# Substitutions in a minibinder against an Algihabitans protein

The target is a beta-lactamase hydrolase domain-containing protein from Algihabitans.

Target sequence: MNDRPSSPSESSPRTAWLRRLGGWTVARLSNLHWVDERLARSAQLYGRHTALILELYGFRTVINLRGENPEAGWYSAEAEACRALGVVFLDVPINSRRIPRRAELQALLQAFDALEAPALIKCAGGADRTGLACFLYLIDREGPERFAAAQRHLTAWPYLHIPKLQQRWLRLFLVYWQSHRGPEMPLRRWLDEIYDPQDFADWLNAQGKRGTYRNV

Starting minibinder: MTIDELIELAKKKLEKAKKGEIIEIIDVKNGQIIAIGGLEADDDEEDEPDWEKLKLRLEITTKDVEKEFYEN

Every structure and binding outcome here came from computed predictions, and none was measured.

## The acidic loop and its flanking segments

The first mutant combined D43P and K53A. The binder's loop residue D43 had grazed target R66 and A124, while K53, in its second helix, had formed a salt bridge with target D128, hydrogen-bonded to the L160 backbone and rested against I162. I'd call the pair a predicted winner for binding, and it became the running best. P43 made no lasting contact and A53 only brushed target L160, but binder E46 gained packing with target N95 and hydrogen bonds to S96. Proline may have stiffened the loop in a useful shape, though neither substitution was tested alone.

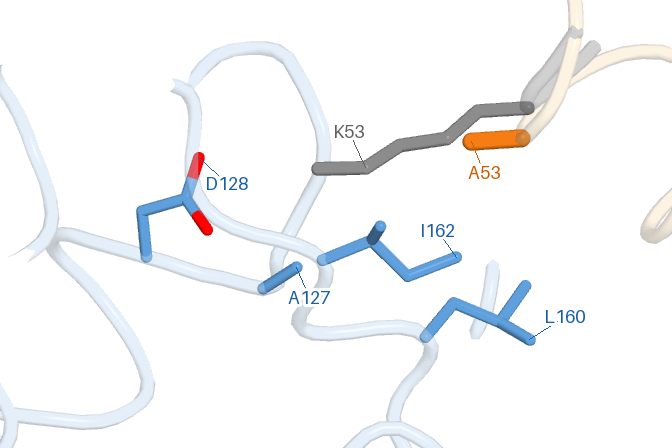
K53A near target A127, D128, L160 and I162, with the old side chain in gray, the new one in orange and target residues in blue. Here and below, any dashes link polar atoms that lie close in one sampled model; the discussion ignores those that don't recur across predictions.

E45M replaced a loop glutamate that had paired with target R214. Compared with the running best, it was predicted to reduce affinity. Methionine found no steady partner, and a new salt bridge from binder K19 to target E71 evidently did not compensate. The lost negative charge was the likely cause.

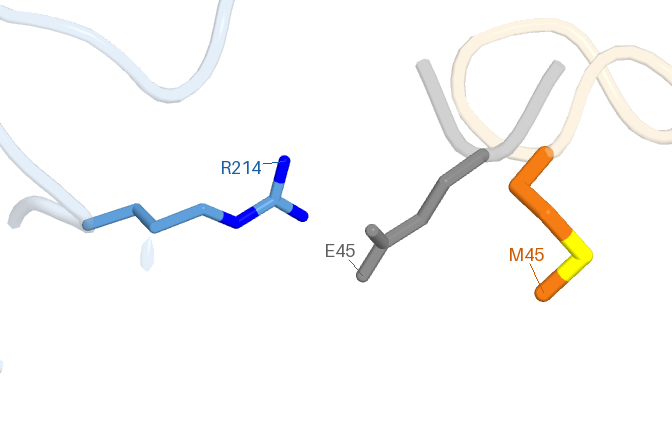
E45M shown with target R214.

The next mutant carried G37M, P43D and E59K. Binder G37, in the second strand, had lightly touched target L29 and H49, while P43 and the helical E59 had no stable contacts. This variant was predicted to associate less readily than the running best. D43 formed a salt bridge with target R66, and M37 and K59 engaged nothing, but the binder shifted and its E46 lost target N95 and S96. That fitted the idea of proline organizing the loop, without proving it.

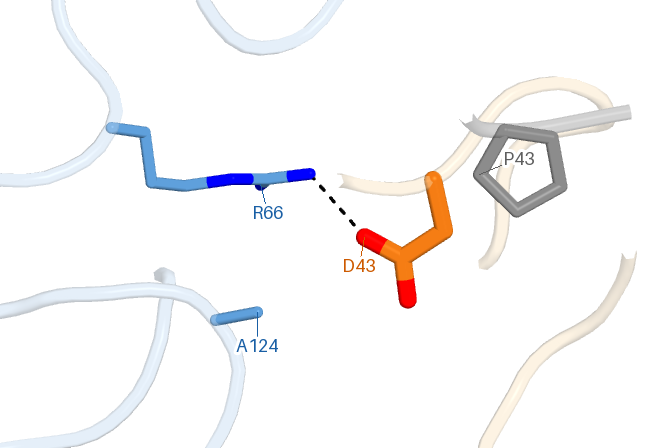
P43D shown with target R66 and A124.

I22E changed a residue in the binder's first strand that had leaned against target Y46. I'd call it a heavy loser for predicted binding. No reliable bound arrangement emerged, so the new contacts were unknown. A charged carboxylate probably made a poor substitute for a hydrocarbon side chain against the tyrosine ring.

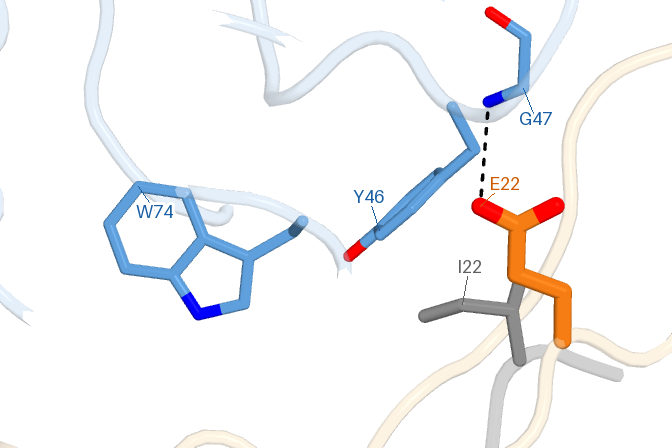
I22E shown with target Y46, G47 and W74.

E45D shortened the loop glutamate that had bridged to target R214. Relative to the running best, it was predicted to weaken binding. D45 only skimmed target R97 and R214, and binder E46 lost its salt bridge with R97. Aspartate kept the charge but was one methylene shorter, which suggested that this position needed reach as well.

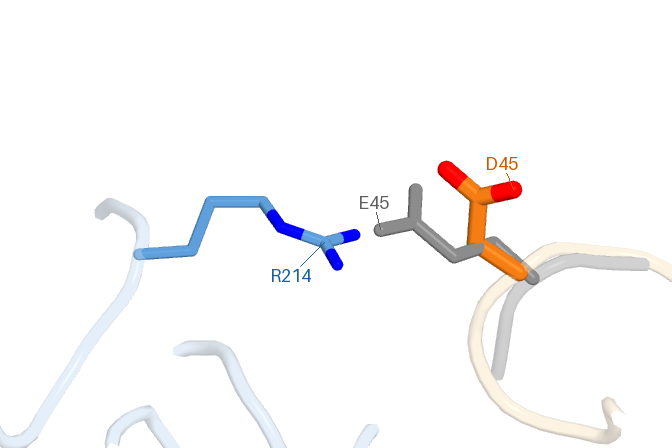
E45D shown with target R214.

## The strands and the second helix

D27F, A35G and E68R came together. On the binder's strands, D27 had no steady target contact and A35 had grazed target L29, while E68, late in the second helix, had lain against target W24. The variant was predicted to associate more readily than the running best and took its place. F27 remained unengaged, G35 still grazed L29, and R68 stayed on W24. Arginine can stack favorably on tryptophan, but the contacts did not explain the gain: the binder even lost its D50 salt bridge to target K164 and its V65 contact with target T25.

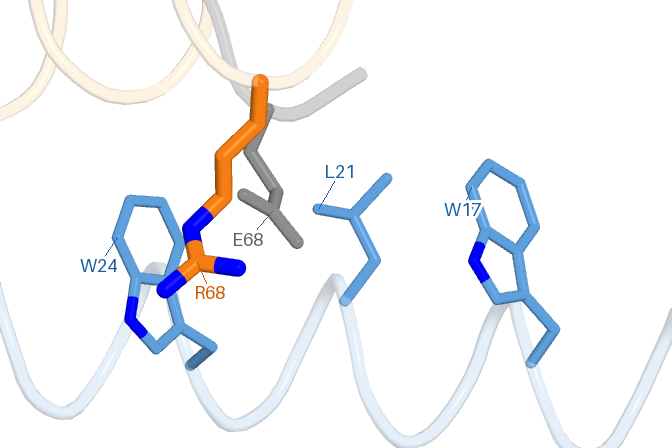
E68R shown with target W17, L21 and W24.

I22M was paired with A53K. Binder I22 had rested on target Y46, and A53 had brushed target L160 and I162. I'd call this mutant a predicted loser for binding. M22 touched target Y46 and G47, and K53 recovered its links to D128, L160 and I162. Binder E40 and D50 also gained polar contacts, but E46 lost a backbone hydrogen bond to target R129, and L56 left target L160. Lysine may have won its contacts at its neighbors' expense, although methionine could also have been responsible.

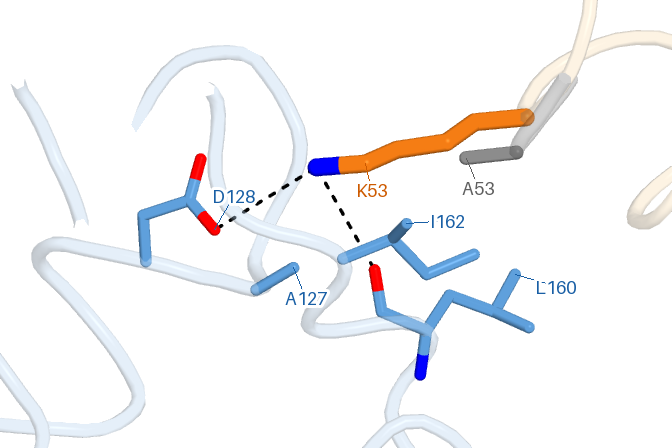
A53K shown with target A127, D128, L160 and I162.

R57K altered a residue in the binder's second helix that had hydrogen-bonded to the backbone of target L29 and pressed against L160. Compared with the running best, it was predicted to reduce affinity sharply. The complex could not be modelled with confidence. Lysine preserved the positive charge, so arginine's longer reach and flat, hydrogen-bonding guanidinium group were probably what mattered.

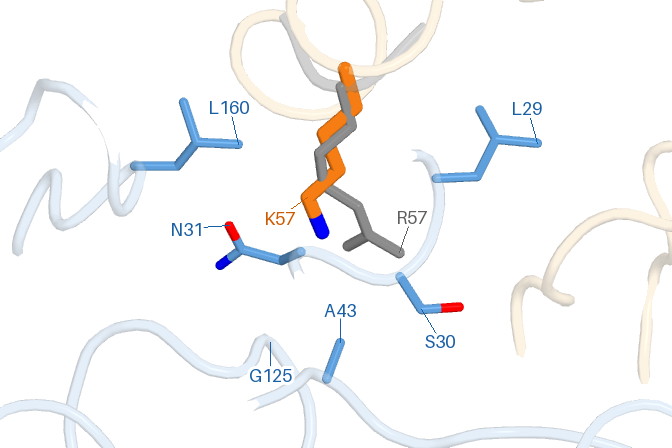
R57K shown with target L29, S30, N31, A43, G125 and L160.

## The target's arginines and aromatic side chains

E46S and D47Y changed adjacent loop acids. Binder E46 had touched target N95, hydrogen-bonded to S96 and formed salt bridges with R97 and R129. D47 had sat against target A124 and paired with R66 and R129. The variant was predicted to associate far less readily than the running best, and it had no dependable docked position. Removing both charges from this arginine-rich patch likely undid a main anchor, though tyrosine's bulk may have added to the damage.

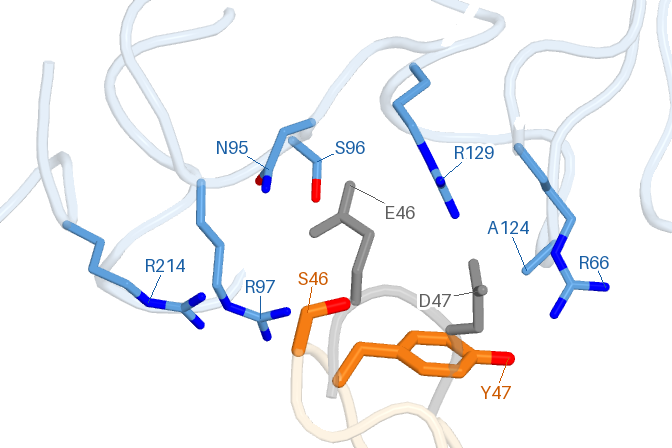
E46S and D47Y shown with target R66, N95, S96, R97, A124, R129 and R214.

The following mutant joined E24Q and T61I. Binder E24, in the first strand, had formed a salt bridge with target R48. T61, in the second helix, had nestled against target R28 and L29 and hydrogen-bonded to the L29 backbone. I'd call the combination a major loser for predicted binding. Its placement on the target was uncertain. Glutamine removed a charge and isoleucine removed a hydroxyl, and either loss could have been decisive.

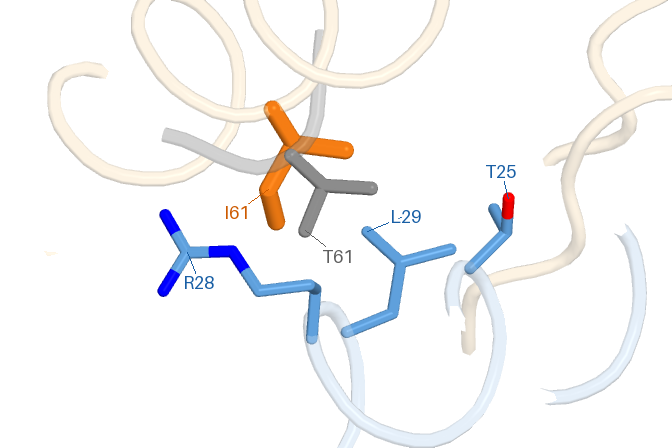
T61I shown with target T25, R28 and L29.

E45Q and D64M each neutralized a binder acid. In the running best, E45 had paired with target R97 and R214, while the helical D64 had touched target W24 and paired with R28. Together they were predicted to lower affinity greatly. Q45 merely grazed its arginines, and M64 lay against W24 and R28 without the ionic bond. Binder D50 and V65 regained their earlier contacts, but E46 lost its backbone hydrogen bond to target R129. Glutamine had glutamate's length, so the result pointed to charge, with the share of each substitution unresolved.

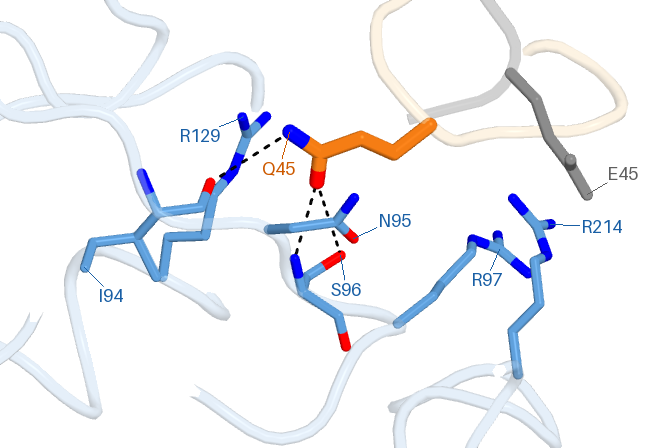
E45Q shown with target I94, N95, S96, R97, R129 and R214.

E45D was then combined with E52A. Binder E45 had bridged to target R97 and R214, whereas E52, in the second helix, had no lasting target contact. This variant was predicted to associate much less readily than the running best. Neither new residue engaged the target, the binder shifted, and its E46 let go of target S96. Added contacts, including binder D47 with target R97, did not make up for this. The short aspartate again seemed a poor fit, though E52A may have contributed.

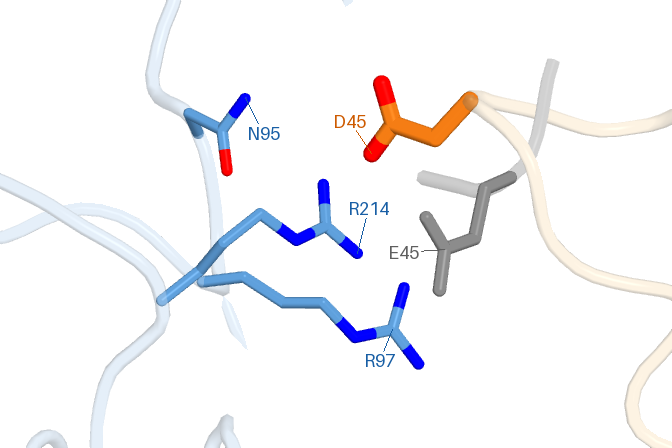
E45D shown with target N95, R97 and R214.

R68H replaced the binder arginine lying against target W24. I'd call it neutral for predicted binding, and the running best kept R68. Histidine only brushed target L21 and W24, while binder F69 picked up target W17. The neighbor's gain may have offset the looser contact, and arginine did not appear essential here.

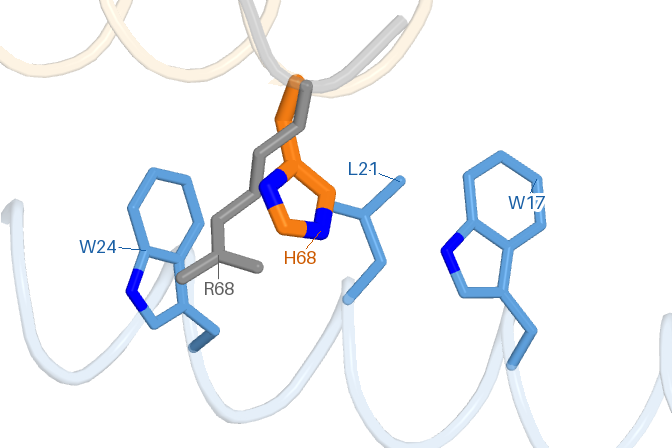
R68H shown with target W17, L21 and W24.

I22V trimmed the strand residue resting on target Y46. Compared with the running best, it was predicted to preserve affinity, and it was not carried forward. Valine maintained the contact, and binder E40 gained a hydrogen bond to the same tyrosine. Like isoleucine, and unlike glutamate or methionine, valine is a beta-branched hydrophobe, a type that suits strands and probably suited this spot.

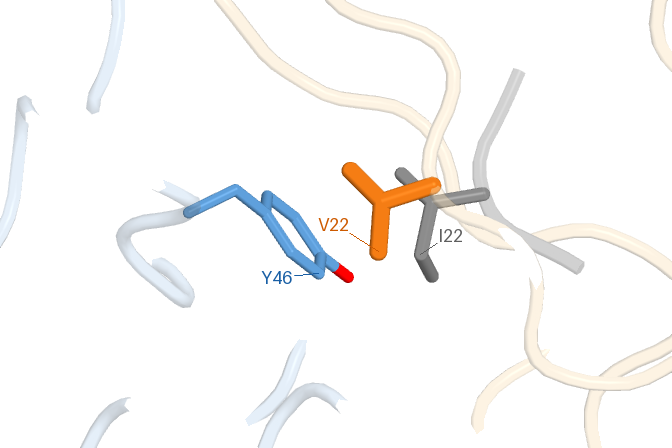
I22V shown with target Y46.

## Around target L29 and the nearby helical surface

G35A restored the original alanine in the binder's second strand, where glycine had only grazed target L29. The variant was predicted to associate far more readily than the running best and replaced it. A35 now sat firmly against L29. Elsewhere, binder D50 paired with target K164, I60 met target L160, and T61 hydrogen-bonded to the target's R28 backbone. The methyl group likely filled a small gap and steadied the strand. In hindsight, the earlier triple mutant had probably gained through D27F, E68R or both, despite A35G.

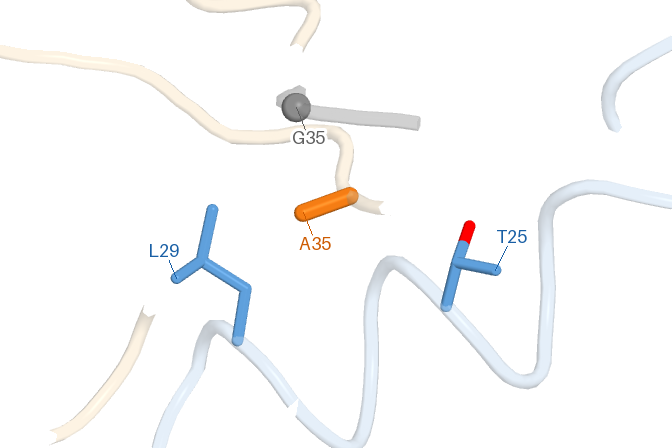
G35A shown with target T25 and L29.

L54I and F69W both lay in the binder's second helix, where L54 had lightly touched target L29 and F69 had rested on target W24. I'd call them, together, a large loser for predicted binding. I54 made no steady contact, and W69 lay against target W17 and L21 instead. Binder A35, I36 and T61 found new contacts, but I36 left target V26 and T61 lost its hydrogen bond to the target's R28 backbone. The larger ring, or isoleucine's weaker preference for helices, may have disturbed the helix's fit.

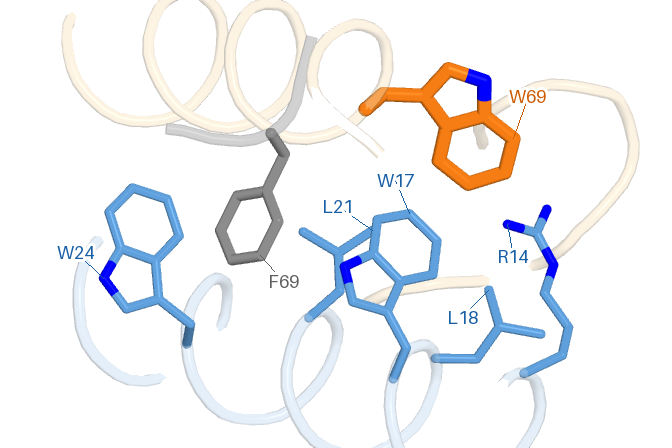
F69W shown with target R14, W17, L18, L21 and W24.

Another mutant combined E24A, E40K and R57K. In the running best, binder E24 had hydrogen-bonded to target H49, and E40, in the second strand, had touched target Y46 and paired with R66. R57 had held the target's L29 backbone while lying against L29 and L160. The set was predicted to reduce affinity severely, and no trustworthy complex resulted. Putting lysine at position 40, beside a target arginine, was probably unfavorable, but R57K alone had already produced a similar outcome.

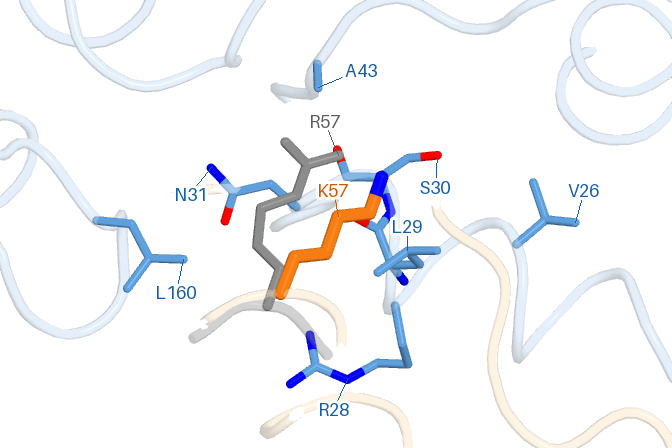
R57K, with the variant overlaid on the earlier design's pose, shown with target V26, R28, L29, S30, N31, A43 and L160.

D47E and R57K both conserved charge. Binder D47 had contacted target A124 and paired with R66 and R129, while R57 had engaged target L29 and L160. The variant was predicted to associate far less readily than the running best, with no convincing binding mode. Since R57K could have accounted for this by itself, the mutant revealed little about glutamate at position 47.

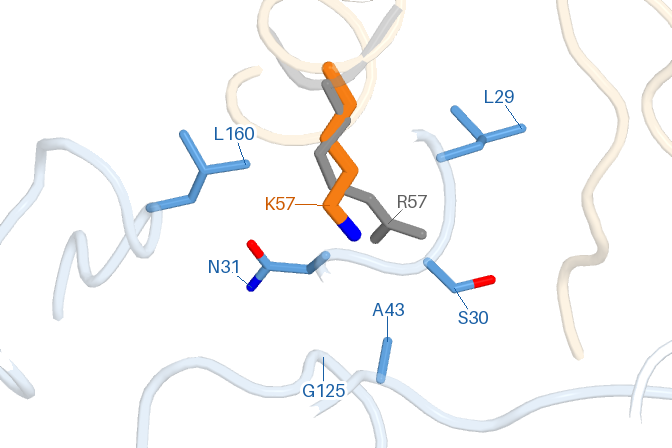
R57K shown with target L29, S30, N31, A43, G125 and L160.

## What the target wants from a binder

The best design overall was the G35A mutant, which differed from the start by D27F, D43P, K53A and E68R. It was predicted to bind far better than the starting design, with a confidently modelled interface.

Final minibinder: MTIDELIELAKKKLEKAKKGEIIEIIFVKNGQIIAIGGLEADPDEEDEPDWEALKLRLEITTKDVEKRFYEN

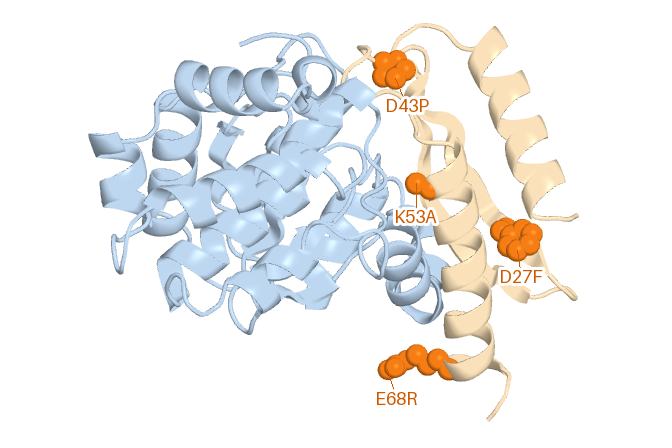
The whole final complex, with the target in pale blue, the binder in pale orange and the side chains that differ from the start as orange spheres.

The predictions favored an acidic binder loop facing target R66, R97, R129 and R214. Position 45 appeared to need both the charge and the length of glutamate, and E46 and D47, tested only as a pair for loss of charge, made the loop's richest contacts. Proline at 43 and alanine at 53 were favored together.

Around target L29, the predictions favored alanine over glycine at binder position 35 and arginine over lysine at 57. Binder T61 hydrogen-bonded to the target backbone there, D64 paired with target R28, and F69 rested on target W24, although none was tested alone. Against target Y46, binder position 22 suited isoleucine or valine, while position 68 accepted arginine or histidine.

The changes to avoid, by these predictions, were a charge at position 22, a neutral or shortened side chain at 45, stripping the loop of its acids, and lysine at 57. Keeping a residue's charge was not enough when the substitution changed its reach or hydrogen-bonding shape.